Researcher: How does a small protein grip a surface where greasy side chains lie among arginines and exposed backbone? That is the problem at this site on a guanylate cyclase domain-containing protein from Pseudomonadota.

The target is: MSSPVQRKLTTILAADTDGYSRVMEADEVGALGALRAARSVFSRLIERHHGRIANTAGDGLIAEFASVVEAVQCAIDVQRELAADAQNGLRFRIGVHLGDVLIDGDDLLGEGVNLAARLQSMAEPGGILISQQVFDQVQKKLSVGFNYLGEKQPKNFEEGVRVYAWRLVAMRDAERLVRRGRQNATNRRNHRLLGQDYLGPRNATRQSL

The starting minibinder is: MKKFALKVTVKKGDKEVMSITFDAKKSDPTDKELARNLVLALNQIEAKFPNHRLAIDPDIDDDGRMTAIVKLEDAQ

Here is the predicted structure of the unmutated complex.
């Protein structure tokens, strides 16, 4: 006898990679290894945060958590650990939603899963998008900042969704800061040669996170 | 101080509250290596001080060592 389909309210985490095909074209064996390493990080941290992986397909996965706070903390921990891996070129987009799902065996189905996947598809690589429903649950319980992105219109949804973002410091942001540091050093050396209205870009570079 | 160190100093107001140093390895770091270490440092700082924005003032000294002052500002 098949198990009955059940409906429940749960927290859904959806993730996929950005650029797997590009890394695969450059180095098939390396890309597969990078994906396996990333999946190991997801599996370990999802289990640590008391979640379960409901579905994997290609470079993506769907996970379920009973706790909204643990789901979001898991997403952040995953992004931080993946970013710390100097050799891994894969970056992941993550969406987190709190909503109704259908449970069929080990699978999660329904509109809640679809919305989590749409949030994930709109996220920046290395970033996390959460719905208003998730934000309301974590805002005062997690000591992390989220940036309000306004109301977004996911494809095939009649109502807009209010969306909040968390993101890592991106590699490109750090590269910009390195270039700024070198420019500051160059300006310092050139100061004695120019002597004019030189008040160059020695000023602090701000980066909102 | 070792060559090629990245030193990140975290301040709240005028007070230093954290310092992260990456020691030099065997050769001058490339810009990508410096940037990767900076990503690691900034994500560590964000993990320890999550309710803050980071204002970052990078520099490279005459010895080629990267330094950065990171000021913690309250998030709003």
């Amino acid at each position: 006898m098949s198990s009955p389909v059940q409906r429940k309210l749960t927290t859904i985490l959806a993730a996929d990679t950005d650029g797997y095909s590009r890394v695969m074209e450059a180095d098939e064996v390396g890309a597969l290894g990078a994906l396996r390493a990333a999946r190991s990080v997801f599996s370990r941290l999802i289990e640590r945060h008391h979640g379960r992986i409901a579905n994997t397909a290609g470079d993506g996965l769907i996970a379920e958590f009973a706790s909204v706070v643990e789901a979001v903390q898991c997403a952040i921990d995953v992004q931080r650990e993946l970013a710390a891996d100097a050799q891994n070129g894969l970056r992941f987009r993550i969406g987190v939603h709190l909503g109704d799902v259908l449970i069929d065996g080990d699978d999660l189905l329904g509109e809640g899963v679809n919305l989590a996947a749409r949030l994930q598809s709109m996220a920046e690589p290395g970033g996390i998008l959460i719905s208003q429903q998730v934000f309301d649950q974590v805002q005062k319980k997690l000591s992390v900042g989220f940036n309000y992105l306004g109301e977004k219109q996911p494809k095939n949804f009649e109502e807009g969704v209010r969306v909040y973002a968390w993101r890592l410091v991106a590699m490109r942001d750090a590269e910009r800061l390195v270039r700024r540091g070198r420019q500051n050093a160059t300006n310092r050396r050139n100061h004695r040669l120019l002597g004019q209205d030189y008040l160059g870009p020695r000023n602090a570079t701000r980066q909102s996170l | 101080m070792k060559k090629f160190a990245l030193k990140v100093t975290v301040k709240k107001g005028d007070k230093e509250v954290m310092s992260i140093t990456f020691d030099a390895k065997k050769s001058d770091p490339t810009d990508k290596e410096l940037a990767r270490n900076l990503v690691l440092a900034l994500n560590q700082i964000e993990a320890k001080f999550p309710n803050h924005r980071l204002a970052i003032d990078p520099d490279i000294d005459d010895d080629g060592r990267m330094t950065a002052i990171v000021k913690l500002e309250d998030a709003q």

Modeller: It has to cover the nonpolar patches without stranding polar groups. All structures and binding changes here are computed, not measured. Initially, the binder's first helix lies against target V169, M171, A174, L177 and V178, with its third strand alongside. Edits are always to the binder, and residues numbered 80 or higher are the target's.

Researcher: The first step is A to L at position 35 and L to V at position 42. Favourable or unfavourable?

Modeller: Strongly unfavourable, as predicted. In the helix, A35 fits against target M171, A174 and E175, and L42 against V169. The variant has no reliable placement. Leucine may crowd one spot, or valine fall short at the other.

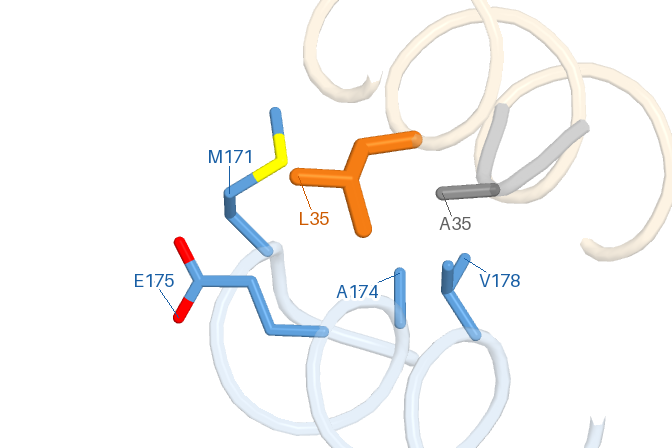
A to L at position 35, old side chain gray and new orange, with target M171, A174, E175 and V178 in blue. The close-ups each come from a single predicted structure, whose polar contacts are dashed; the text follows the consensus of the predictions, so the two can differ.

Researcher: Would P to D at position 29 and N to T at position 51 be a setback?

Modeller: No, predicted binding stands about still. These loop edits lose a faint contact with target R182 and loosen one with S143. The binder shifts, and its D59 loses a salt bridge to R202. Neither edit is kept.

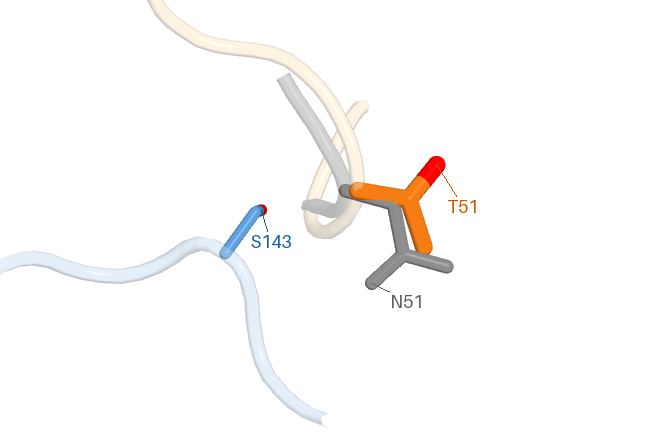
N to T at position 51, beside target S143.

Researcher: True or false: with E to Q at position 46, it binds less well than the parent sequence.

Modeller: False; it is predicted to bind better, and the edit is kept. This helix residue trades packing on target L209 for light contact with R167, V169, L199 and G200. Binder D62 gains a salt bridge to R189, while D59 loses its bridge to R202. A neutral amide may be easier to bury than a carboxylate, though the contacts offer no clear explanation.

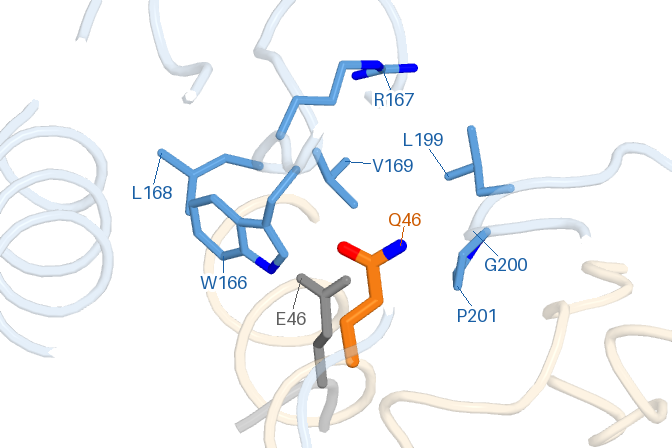
E to Q at position 46, near target R167, V169, L199 and G200.

Researcher: Is N to I at position 43, with A to Q at position 47, favourable?

Modeller: Very unfavourable in the prediction, with no dependable pose. Helix residue N43 contacts target L168 and V169 and hydrogen-bonds to the V169 backbone, a bond isoleucine's side chain cannot make. Enlarging A47 beside R80 could also contribute.

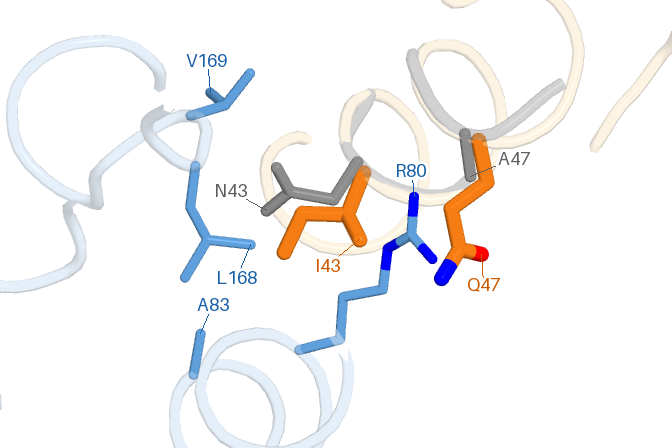
N to I at position 43 and A to Q at position 47, with target R80, L168 and V169.

Researcher: Would A to V at position 47 alone set the binder back?

Modeller: No, modelled binding hardly moves. Valine rests on target R80, which alanine only grazes, but binder N43 loses its packing on V169. The two may cancel, and A47 stays.

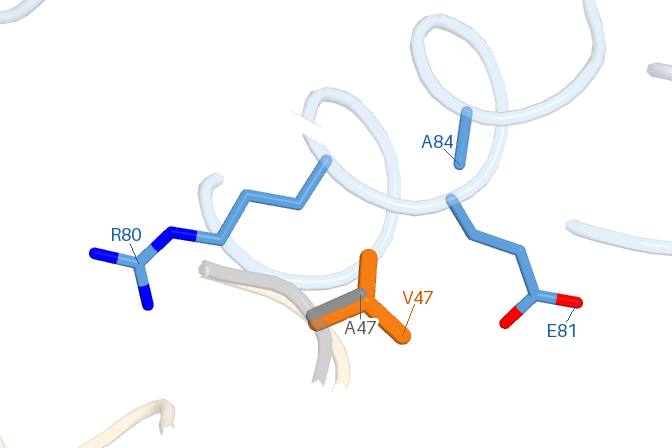
A to V at position 47, with target R80, E81 and A84.

Researcher: True or false: L to H at position 42 with A to R at position 55 weakens binding.

Modeller: True, it is predicted to bind far less well. L42 covers target V169, and A55, on the third strand, now lies against Y198. Polar replacements may suit these contacts poorly, but there is no trustworthy complex to inspect.

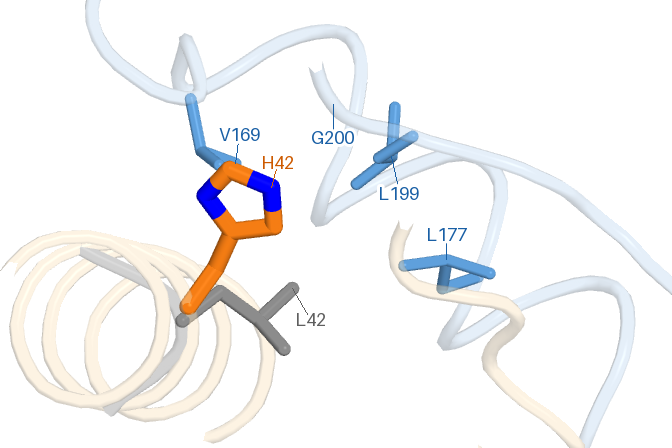
L to H at position 42, with target V169, L177 and L199.

Researcher: Is D to N at position 31, with A to F at position 35, favourable or unfavourable?

Modeller: Heavily unfavourable for predicted binding, leaving the pose uncertain. Asparagine lacks the charge behind D31's salt bridge to target R182, and phenylalanine probably overfills alanine's space by A174. Either helix edit could be responsible.

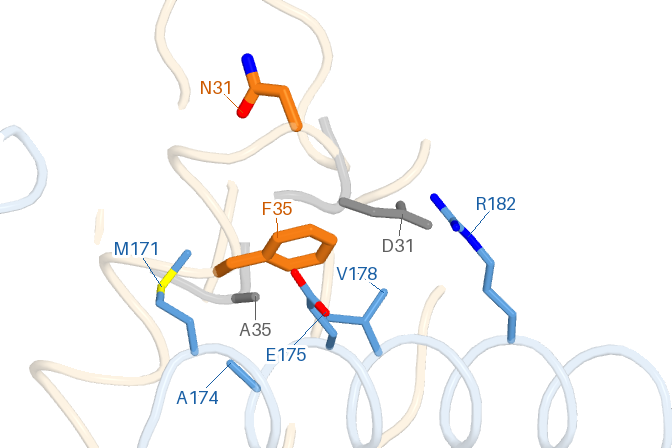
D to N at position 31 and A to F at position 35, with target M171, A174, V178 and R182.

Researcher: Would E to K at position 73 be a move backward?

Modeller: No, more like standing still in the prediction. On the fourth strand, E73 only brushes target Q196 and Y198, and lysine finds no lasting partner, which may be why reversing the charge matters little. The parent sequence stays.

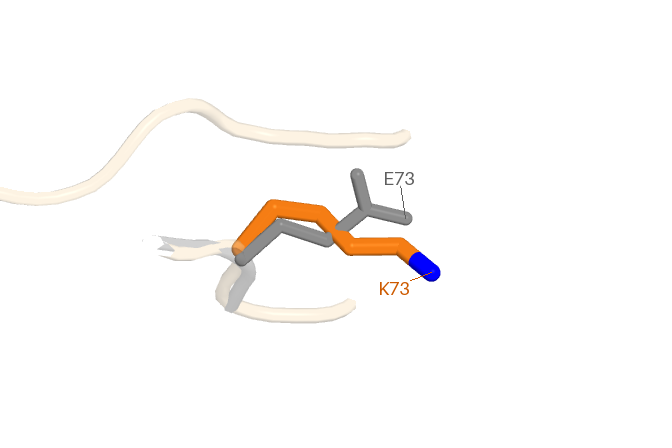
E to K at position 73, with no target residue near enough to draw.

Researcher: True or false: R to T at position 36 with L to W at position 42 costs binding.

Modeller: True, the computed loss is large, and no convincing pose emerges. Helix residue R36 merely skims target A86 and M171, so I suspect tryptophan's bulk against V169, although this step cannot separate the edits.

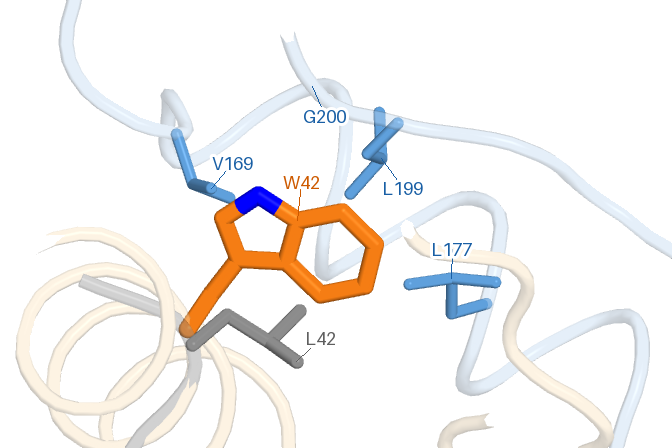
L to W at position 42, with target V169, L177 and L199.

Researcher: What about R to T at position 53 and A to I at position 75: favourable?

Modeller: Favourable, by prediction, and both join the parent sequence. On the third strand, R53 touches target Y198 but holds its positive charge near R202. Threonine removes that likely repulsion and hydrogen-bonds to the P201 backbone. Loop residue 75, previously without a partner, now lies against S143, V144, P201 and N203, and binder A47 settles onto R80. Either edit may supply the gain.

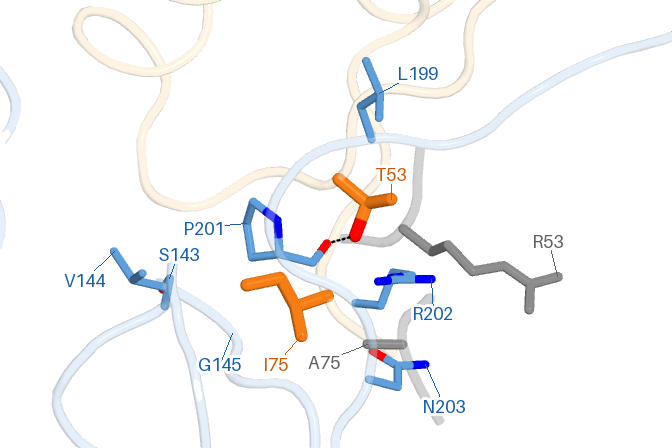
R to T at position 53 and A to I at position 75, with target S143, V144, P201 and R202.

Researcher: Would H to I at position 52 with A to T at position 55 lose ground?

Modeller: Yes, predicted binding worsens. The binder shifts, and loop residue 52 swaps a glancing contact with target P201 for one with S143. Residue 55 leaves Y198 and only grazes A204, T205 and R206, suggesting that a branched side chain fits poorly there.

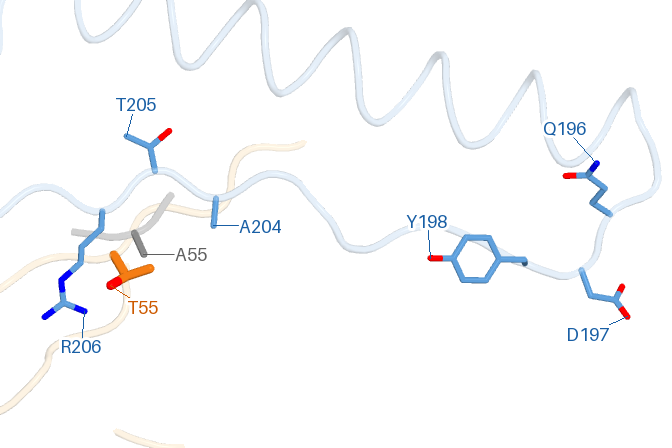
A to T at position 55, with target Y198, A204, T205 and R206.

Researcher: True or false: R to M at position 36 with E to L at position 73 falls short of the parent sequence.

Modeller: True, it is expected to bind less well. Yet both residues turn marginal contacts into packing, M36 on target M171 and L73 on Y198. The contacts do not explain this loss.

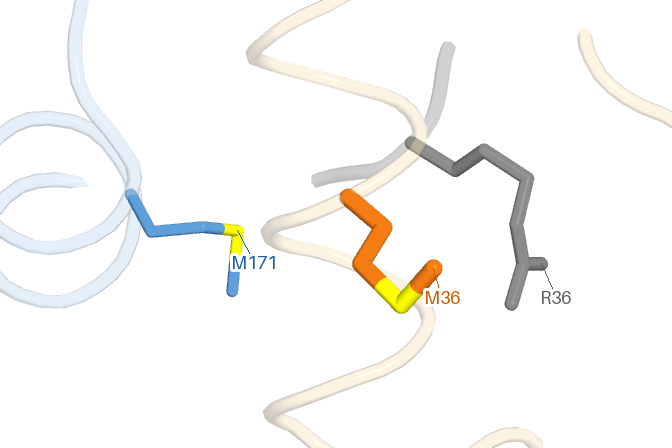
R to M at position 36, beside target M171.

Researcher: Is A to L at position 55, with E to M at position 73, favourable?

Modeller: Unfavourable, as modelled. Residue 55 moves from target Y198 to R206, residue 73 loses its slight touch on Y198, and binder A47 leaves R80. The larger leucine may be what displaces the binder.

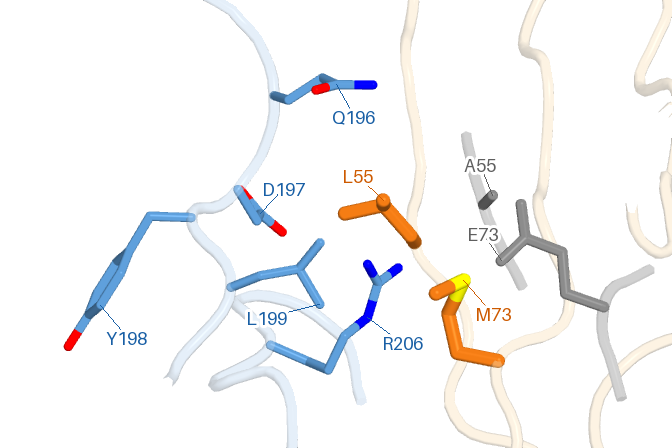
A to L at position 55 and E to M at position 73, with target Y198 and R206.

Researcher: Would Q to H at position 46 and A to P at position 55 be a setback?

Modeller: Yes, computed binding worsens. Q46's backbone hydrogen bond to target R80 gives way to faint contacts with V169 and L209. Residue 55 leaves Y198 and just reaches T205, while binder N51 comes off S143 as the pose changes. Proline lacks a backbone NH and may distort the strand, though histidine could share the blame.

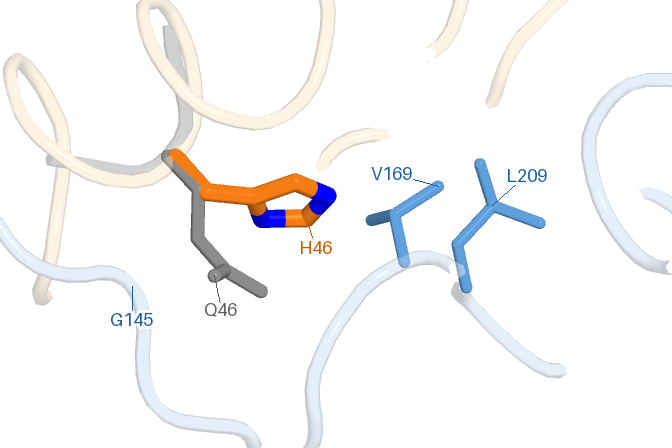
Q to H at position 46, with target G145, V169 and L209.

Researcher: True or false: V to M at position 39 with D to S at position 57 weakens binding.

Modeller: False; predicted binding improves, and both are carried forward. Valine reaches only target M171, whereas the longer, flexible methionine spans V169, A170 and M171. On the strand, serine replaces a slight contact with N184 by a hydrogen bond to Q196. Binder R36 and I60 gain packing on M171 and A185 respectively, while L34 leaves V178. The credit cannot be divided.

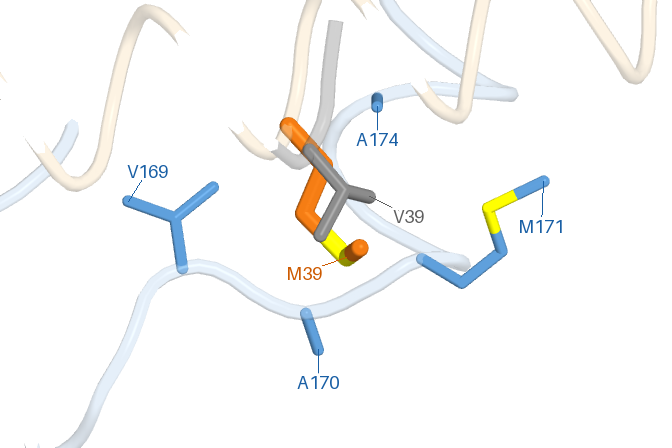
V to M at position 39, with target V169, A170 and M171.

Researcher: Is K to F at position 11, with T to R at position 53, favourable or unfavourable?

Modeller: Unfavourable in the prediction. Position 11, on the first strand, has no stable target contact either way. Arginine keeps the Y198 contact but forfeits the P201 hydrogen bond and again sits near R202, making it the likelier cause. Binder Q46 also loses its hold on W166 and R167, and N51 its backbone bond to S143.

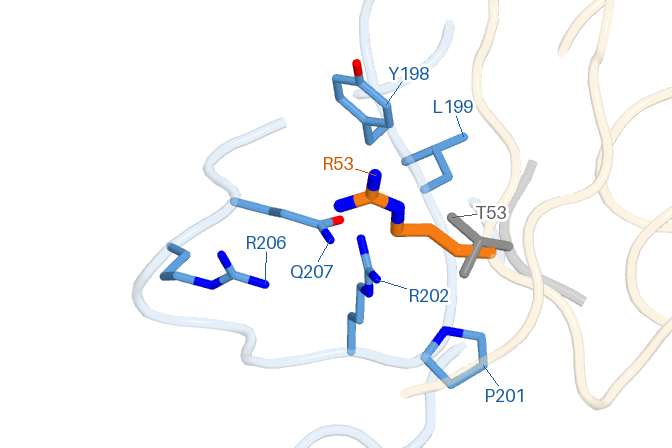
T to R at position 53, with target Y198, P201 and R202.

Researcher: Would Q to I at position 44 and I to V at position 56 be a move backward?

Modeller: No, a predicted move forward, and both are kept. Helix position 44 makes no steady contact before or after. V56 retains packing on target L177 and the backbone bond to D197, while binder L54 takes over its contact with L199. Q46's packing on W166 and N51's backbone bond to S143 are lost. The strand may seat better, but the contacts leave the gain largely unexplained.

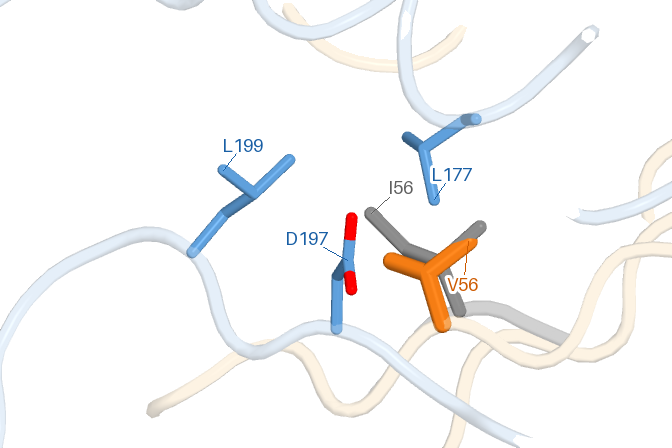
I to V at position 56, with target L177, D197 and L199.

Researcher: True or false: A to I at position 35 with M to V at position 66 binds less well than the parent sequence.

Modeller: True, far less well by prediction, with no credible pose. Isoleucine probably crowds target M171, A174 and E175, and shortening M66 on the fourth strand may sacrifice its contact with V178.

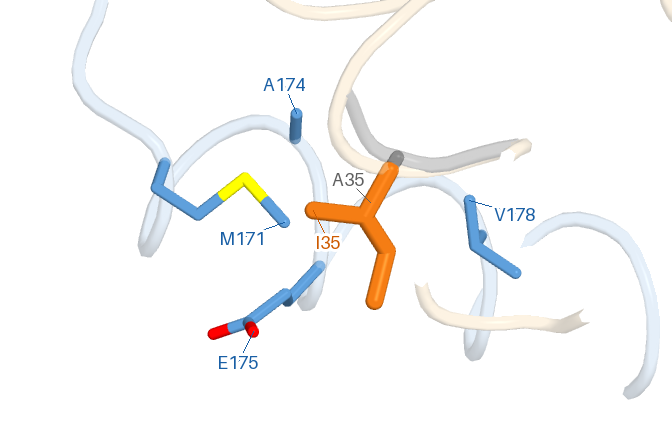
A to I at position 35, with target M171, A174, E175 and V178.

Researcher: Which design comes out best overall?

Modeller: The one carrying M39, I44, Q46, T53, V56, S57 and I75. It has a confidently modelled interface and is predicted to bind far better than the start.

Its sequence is: MKKFALKVTVKKGDKEVMSITFDAKKSDPTDKELARNLMLALNIIQAKFPNHTLAVSPDIDDDGRMTAIVKLEDIQ

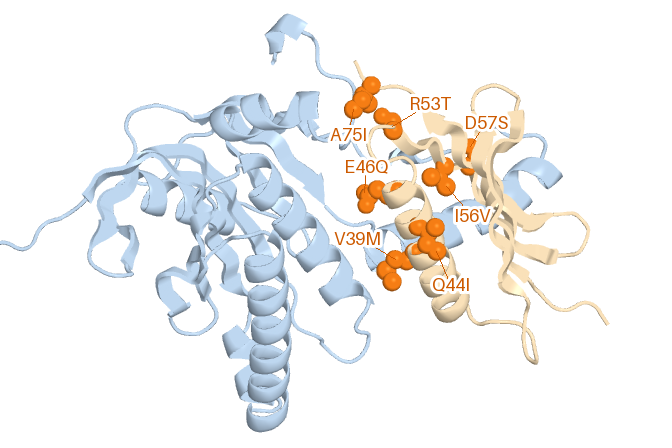
The final complex, target pale blue and binder pale orange, with side chains that differ from the start as orange spheres.

Researcher: So what does this target want from a binder?

Modeller: The predictions favour a helix closely fitted to the target surface from V169 to V178: small A35, leucines at 38 and 42, and a longer nonpolar side chain at 39. Around these, neutral amides at 43 and 46 bond to target backbone, and acidic D31 and D59 pair with R182 and R188.

They also favour a strand whose L54 and V56 pair with the backbone of target L199 and D197, with alanine at 55 against Y198 and small hydroxyl side chains at 53 and 57. Binder P58, M66 and I75 add nonpolar packing.

They argue against enlarging 35, replacing L42 or A55, and putting a positive charge at 53 beside target R202, though each warning rests on paired edits. Extra hydrophobic contact alone does not ensure better predicted binding.